The starting design is a nanobody (VHH) modelled against a PqqD family protein from Methylomarinovum.

Target sequence: MNRQQRYHIPDYVLFQQLENETVLLNLEDGYYYGLDDLGTRIWQMLKQGDSLGECLEWILENYEVSPEQAEKDLEALIRHMTEKGLIEPAGS

Starting nanobody: QVQLQESGGGSVQPGGSLTLSCAASGYTEDILLMGWFRQAPGKENEGVAAITVETDNITYADSVKGRFTISRDNAKDTVYLRMNSLKPEDTAIYYCASIVIRRGSYRLDAYWGQGTQVTVSS

This is the structural model for those sequences.
Amino acid sequence: MNRQQRYHIPDYVLFQQLENETVLLNLEDGYYYGLDDLGTRIWQMLKQGDSLGECLEWILENYEVSPEQAEKDLEALIRHMTEKGLIEPAGS
Amino acid sequence: QVQLQESGGGSVQPGGSLTLSCAASGYTEDILLMGWFRQAPGKENEGVAAITVETDNITYADSVKGRFTISRDNAKDTVYLRMNSLKPEDTAIYYCASIVIRRGSYRLDAYWGQGTQVTVSS
Repeated sequence: MNRQQRYHIPDYVLFQQLENETVLLNLEDGYYYGLDDLGTRIWQMLKQGDSLGECLEWILENYEVSPEQAEKDLEALIRHMTEKGLIEPAGS
Repeated sequence: QVQLQESGGGSVQPGGSLTLSCAASGYTEDILLMGWFRQAPGKENEGVAAITVETDNITYADSVKGRFTISRDNAKDTVYLRMNSLKPEDTAIYYCASIVIRRGSYRLDAYWGQGTQVTVSS
């Protein structure tokens, strides 16, 4: 994992937060995705410009999980959102 | 359950204008966002415009920016698509869509209207 990597939200992605969850819509293809409370917090951090390393640190501070499992789970979330066009790498 | 009813489609000449309406009924308090999609003959469905219900954030497809305007009636659960400077490539069936959250389970569902035809030709 590149811990310095940052992301931005494409202009064609809409979001709406309801309580502790978020819906994302990619207008280009109609794909929509729901984030639970953990996913919502990570997404908010990415939107603010936080790096993957900062996201990982937040997970480890707030959850009882091994660093290896937290990194795996974060990578899977980032891969999924990137593949569906919901986020893009910044500074590419 | 949410039901969507489109109206306002028709035939116009290039350069003309139309306004589409989409009225939502049923459990409309659960709607998070509404939008317009279109499908031209032989092409896949594509997004045109969408708006969030609570925050009125809007996005458009690049192909319609500056020509189309999405808006919402705050009290009536109705979304509009004002289409100006229409081109032959805008010819399609236009569908209204909504994304709703089911209270209690927090599951997302999408609902679609039946579609309204827009034809732009001389």

Residues are numbered sequentially along each chain, not by an antibody scheme. Every structure and every effect on binding described here comes from computation, not from experiment.

The nanobody sits mainly on the target's strands. In CDR1, L32 rests on target Q16 and V23, and L33 on target L25. In CDR2, T52 lies against target L14 and Q16, T55 hydrogen-bonds to that glutamine, and T59 touches target L14 and L27 while bonding to the backbone of target D11. In CDR3, I101 and R103 meet target L18, Y106 meets target E21, and I99, L108 and A110 gather around target Y32. From the framework, F37 covers target L27 and G30, and G47 forms a backbone hydrogen bond with target L27.

All substitutions are in the nanobody. Each mutant is built from, and compared with, the best design so far, called the template.

Q: L32 rests on target Q16 and V23, A50 grazes target L14, L25 and L27, and I58 just reaches target L14. What do L32M, A50M and I58Y do together?

A: The mutant ranks far lower and has no reliable pose. Longer side chains may crowd the interface, though none can be blamed individually.

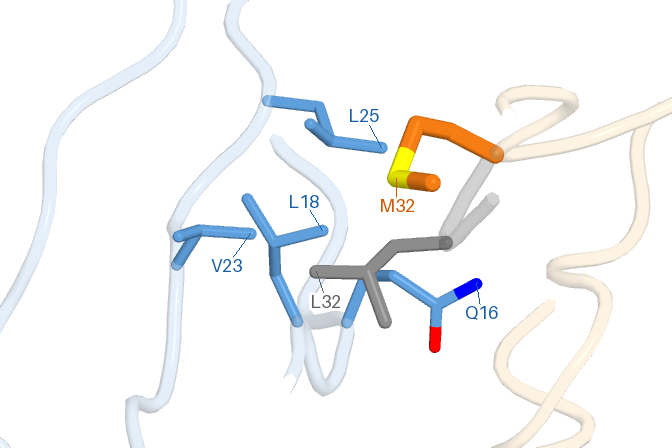
L32M beside target Q16, L18, V23 and L25, with the old side chain gray, the new one orange and target residues blue. Here and below, any dashes link polar atoms that lie close in one sampled model; a bond that most other predictions lack is treated as absent in the text.

Q: L33 lies on target L25, and I51 brushes target L14. How does the pair L33F and I51P fare?

A: It comes out far behind in the prediction, and its placement is uncertain. Phenylalanine may be too bulky, or proline, which lacks a backbone NH, may disturb the start of CDR2.

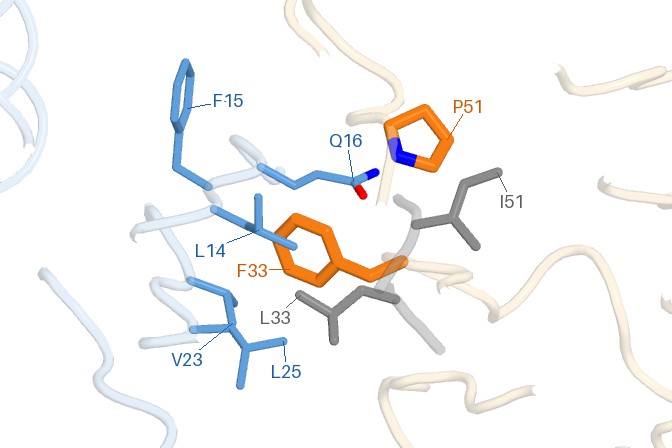
L33F and I51P with target L14, F15, Q16, V23 and L25.

Q: What about A50L and E54S, where the alanine skims target L14, L25 and L27 and the glutamate skims target Q16 and Q17?

A: They are predicted to weaken binding greatly. No dependable pose emerges. Leucine suits nonpolar neighbours chemically but may lack room here; the serine's part is unknown.

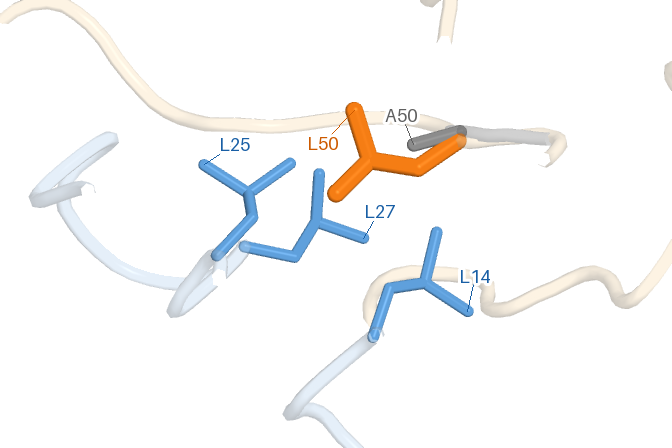
A50L, laid onto the template's pose, with target L14, L25 and L27.

Q: T55 hydrogen-bonds to target Q16, and I101 leans on target L18. What follows from T55D and I101L?

A: The mutant ranks higher and becomes the template. D55 keeps the bond, the backbone of E54 gains one to target Q16, and L101 only grazes target L18. Better hydrogen bonding around the glutamine may explain the gain, but the two substitutions are not separated.

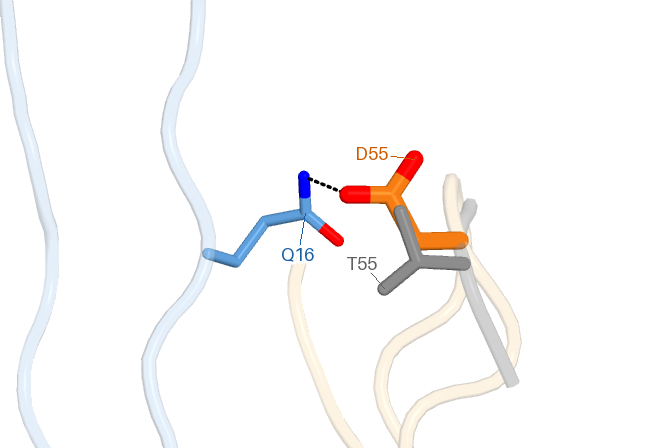
T55D beside target Q16.

Q: L32 now contacts target L18 and V23, while L108 contacts target V23 and Y32. How do L32N and L108Y compare?

A: They are predicted to destabilize the complex severely, leaving no trustworthy pose. A polar amide may be a poor partner for nonpolar side chains, and tyrosine may not fit the leucine's space.

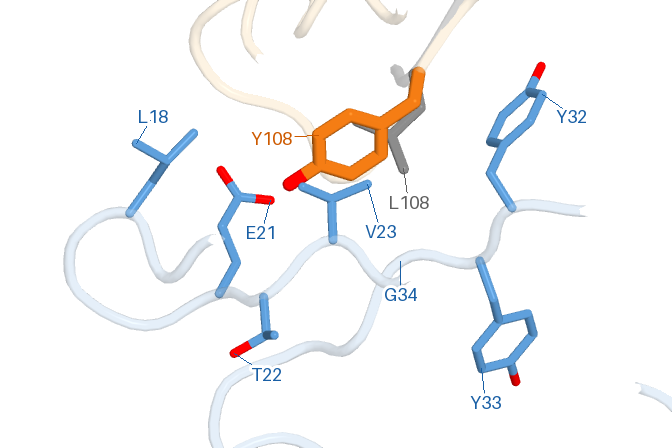
L108Y with target residues including V23, Y32 and Y33.

Q: D55 bonds to target Q16, and A110 both touches target Y32 and bonds to it through its own backbone. What happens with D55W and A110T?

A: This mutant ranks far below the template and cannot be placed with confidence. Either the large indole or the branched threonine could upset a close fit.

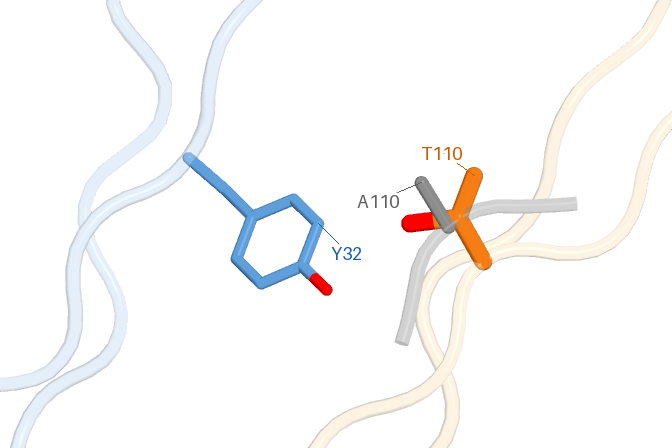
A110T beside target Y32.

Q: What does A110Q do alone, at that same contact with target Y32?

A: It comes out behind in the prediction. Q110 still touches the tyrosine, but the backbone hydrogen bond is absent. Alanine seems to fit better than glutamine, though the contacts do not establish why.

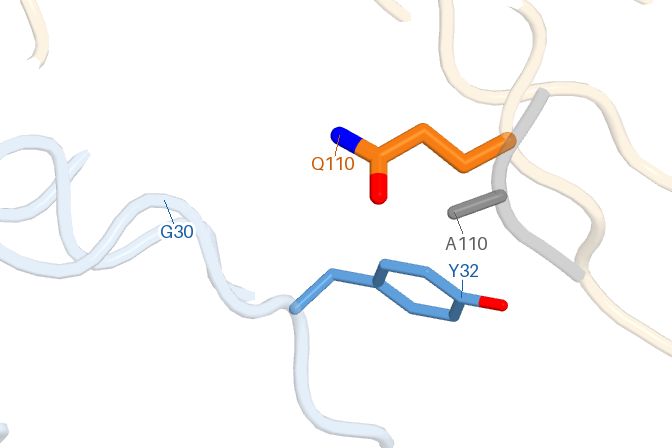
A110Q with target G30 and Y32.

Q: With D55 bonded to target Q16 and I58 grazing target L14, what is the effect of D55G and I58P?

A: The pair is predicted to weaken binding. G55 makes no lasting contact, and P58 remains marginal. L33 gains target L14, but T59 loses its bond to target D11 and its contact with target L27. Glycine and proline both alter backbone preferences, so CDR2 may shift.

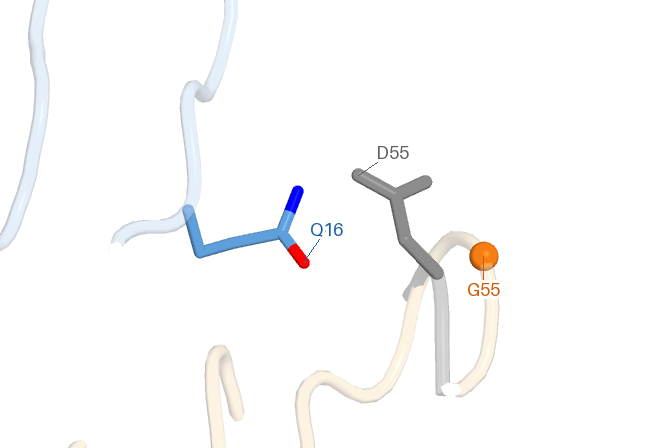
D55G beside target Q16.

Q: L32 touches target L18 and V23, T52 touches target L14 and Q16, and both T52 and D55 hydrogen-bond to that glutamine. Where do L32V, T52I and D55F lead?

A: The mutant ranks far lower. V32 and I52 keep their packing and F55 lies on target Q16 and L18, but positions 52, 54 and 55 lose their hydrogen bonds to target Q16. That loss may outweigh new contacts from L33, N57 and G104 to target L14, F15 and E21, respectively.

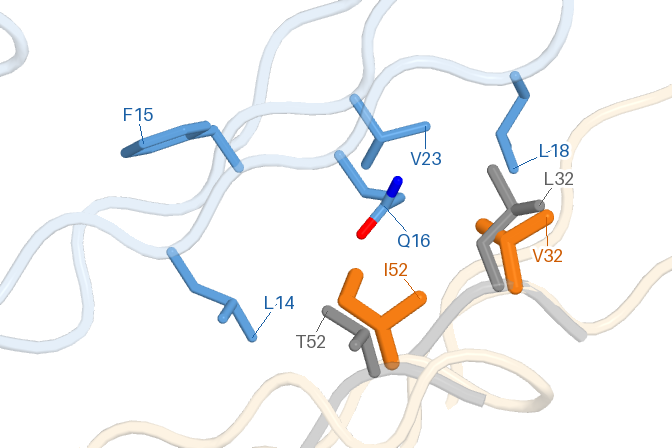
T52I and L32V with target L14, F15, Q16, L18 and V23.

Q: A50 skims target L14, L25 and L27, T59 contacts target D11, L14 and L27, and A110 meets target Y32. What comes of A50Y, T59W and A110V?

A: The prediction puts them far behind, without a credible pose. Two large rings aimed at the same target leucines plausibly overfill the space, and valine may add to the trouble.

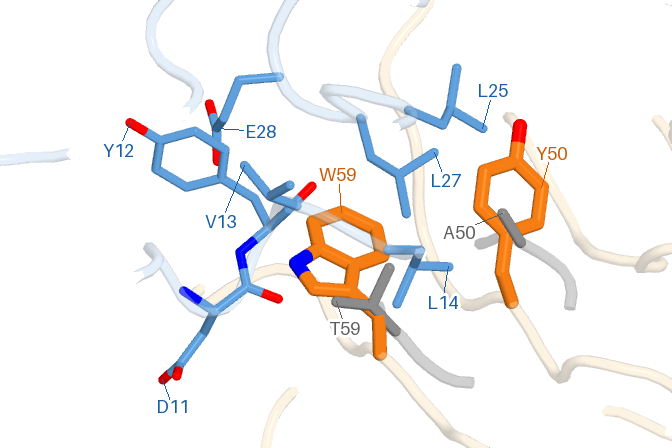
T59W and A50Y with target residues including D11, L14, L25 and L27.

Q: T52 touches target L14 and bonds to target Q16, while L108 lies on target V23 and Y32. How do T52V and L108I fare?

A: They are predicted to weaken binding sharply, and the pose is unresolved. Size hardly changes, so the lost hydroxyl at 52 or the shifted branch at 108 may be responsible.

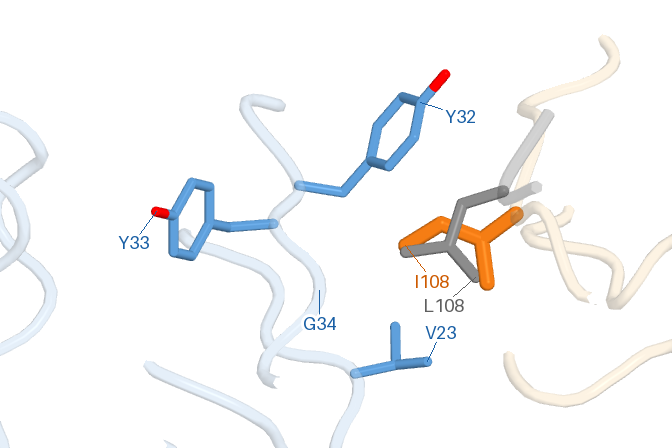
L108I with target V23, Y32, Y33 and G34.

Q: A50 sits near target L14, L25 and L27, D55 bonds to target Q16, and A110 to target Y32. What do A50N, D55T and A110E bring?

A: The mutant ranks far lower, with no reliable placement. Threonine at 55 is compatible with the starting pose, so suspicion falls more on the larger, polar replacements for the alanines.

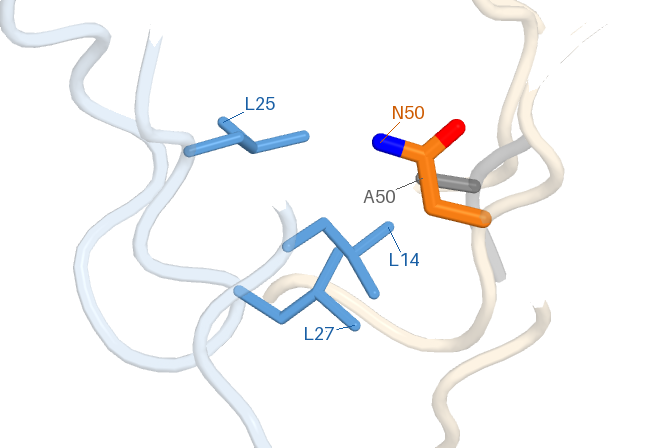
A50N with target L14, L25 and L27.

Q: N57 brushes target L14 and F15, and A110 touches and bonds to target Y32. What if N57E accompanies A110Q?

A: The pair ranks lower. E57 stays peripheral, and Q110 again lacks the backbone bond, although L108 gains one to target Y32. L33 moves from target L25 to L14, and I99 picks up target L25. Glutamine's cost on its own could account for the result.

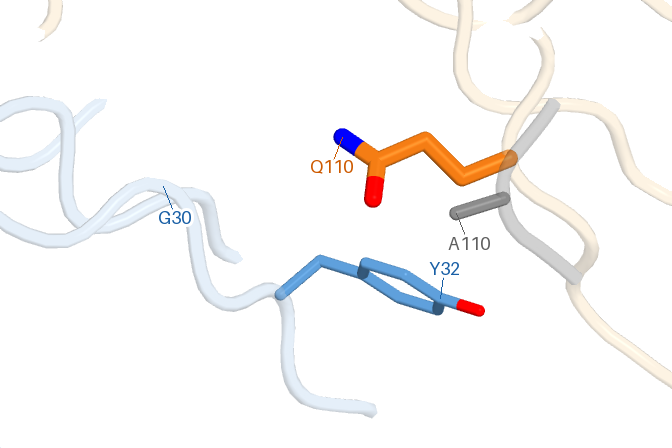
A110Q near target G30 and Y32.

Q: L32 rests on target L18 and V23. What does L32V do by itself?

A: It is predicted to stabilize the complex and joins the template. V32 keeps both contacts and adds target Q16. L101 now reaches target E21 and V23, and the backbone of G104 bonds to target E21. The shorter, still nonpolar side chain may let CDR3 settle closer. Its earlier poor showing therefore probably reflects the accompanying T52I and D55F.

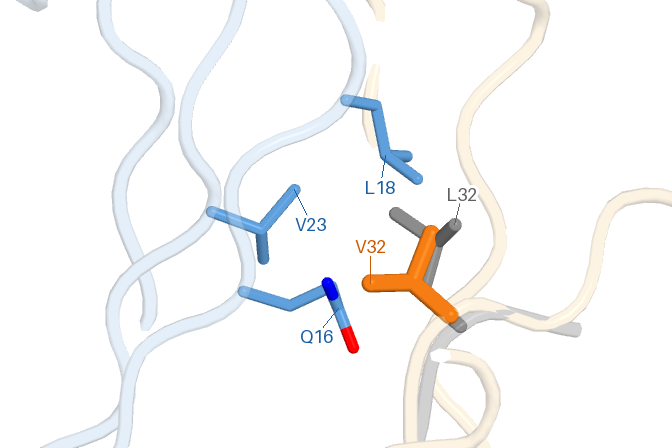
L32V with target Q16, L18 and V23.

Q: I51 grazes target L14, and Y106 lies against target E21 and D36. What results from I51F and Y106W?

A: The mutant ranks about level, and the template stays. F51 remains marginal, while W106 touches target E21 and G34. L33 and A50 gain nonpolar contacts, but V32 leaves target Q16, and T52 and T59 lose their bonds to target Q16 and D11. Gains and losses may cancel.

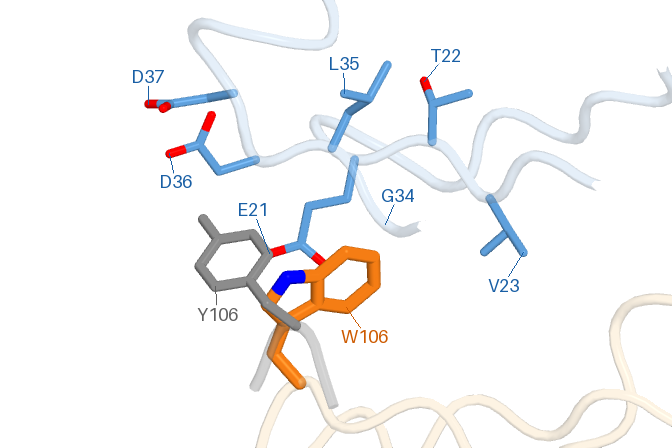
Y106W with target residues including E21, G34 and D36.

Q: Nanobody D30 has no stable contact, E54 lies on target Q16 and L18 with a backbone bond to the former, and A110 now simply touches target Y32. What about D30S, E54I and A110R?

A: Predicted binding is essentially unchanged, and none is kept. S30 stays free, I54 preserves the glutamate's contacts, and R110 touches target Y32 while bonding to the backbone of target G30. L101 gains target L18, but V32 loses target Q16 and G104 its bond to target E21, perhaps an even trade.

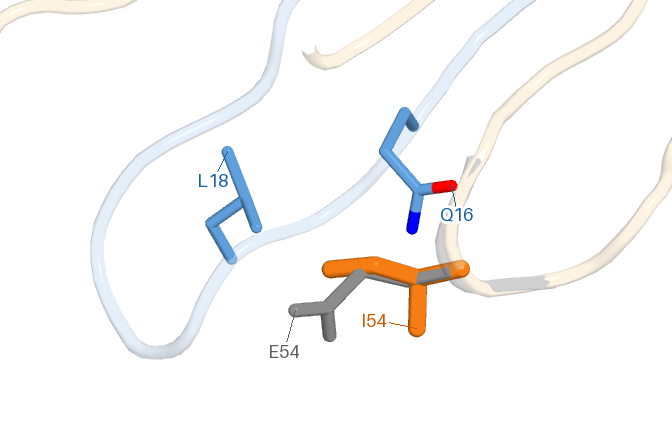
E54I with target Q16 and L18.

Q: L33 contacts target L25, E54 target Q16 and L18, and Y106 target E21 and D36. How do L33I, E54L and Y106H compare?

A: They come out ahead in the prediction, and all enter the template. I33 spans target L14 and L25, L54 retains the packing and backbone bond, and H106 hydrogen-bonds to target E21. I99 gains target L25, while T52 and D55 lose their bonds to target Q16. Better nonpolar coverage and the histidine bond may outweigh those losses, but no single substitution can take credit.

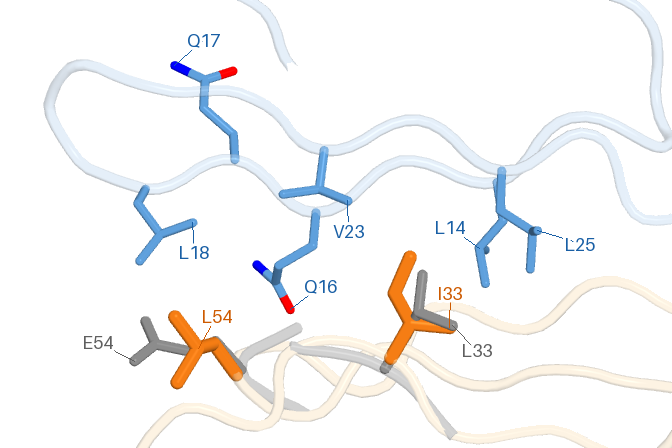
E54L and L33I with target residues including L14, Q16, L18 and L25.

Q: T52 now rests on target L14 and Q16, and A110 on target Y32. What do T52V and A110G do?

A: The mutant ranks lower and is set aside. V52 keeps its contacts, and G110 trades packing for a backbone bond to target Y32. L54 loses target L18 and its bond to target Q16. Valine may nudge CDR2, or the missing alanine methyl may matter.

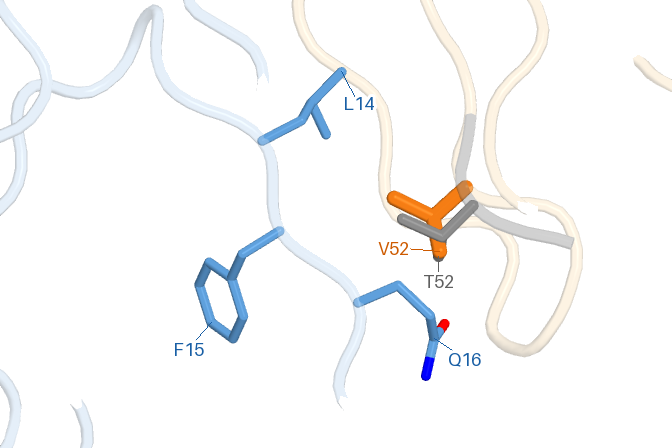
T52V with target L14, F15 and Q16.

The best design overall carries L32V, L33I, E54L, T55D, I101L and Y106H. It ranks far higher than the start, and its interface is predicted with confidence.

Final nanobody: QVQLQESGGGSVQPGGSLTLSCAASGYTEDIVIMGWFRQAPGKENEGVAAITVLDDNITYADSVKGRFTISRDNAKDTVYLRMNSLKPEDTAIYYCASIVLRRGSHRLDAYWGQGTQVTVSS

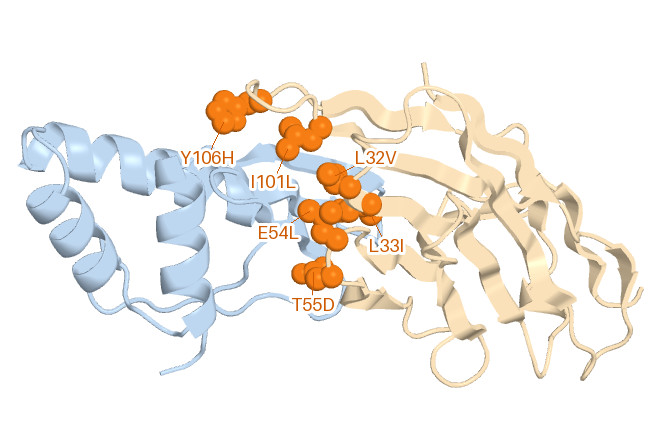
The final complex, with the target pale blue, the nanobody pale orange and side chains that differ from the start as orange spheres.

Against this target, the predictions favor moderately sized nonpolar side chains over the exposed strands. Nanobody V32 and L101 cover target L18 and V23, I33 covers target L14 and L25, L54 lies on target Q16 and L18, and I99, L108 and A110 surround target Y32. Framework F37 and G47 hold target L27, though neither is varied. Of the retained substitutions, only L32V shows its benefit alone.

The favored polar contacts are hydrogen bonds from the backbones of nanobody V53 and L54 to target Q16, and from H106 to target E21. Threonine stays at nanobody positions 52 and 59, both against target L14, and aspartate stays at 55, although its bond does not persist.

The predictions argue against glutamine at nanobody position 110, even though arginine is tolerated there in one combination. More tentatively, since the evidence comes from combined substitutions, they favor keeping A50 small and L108 unchanged, and avoiding a polar residue at 32, purely nonpolar replacements for T52, aromatic rings at 33, 55 or 59, and proline at 51 or 58.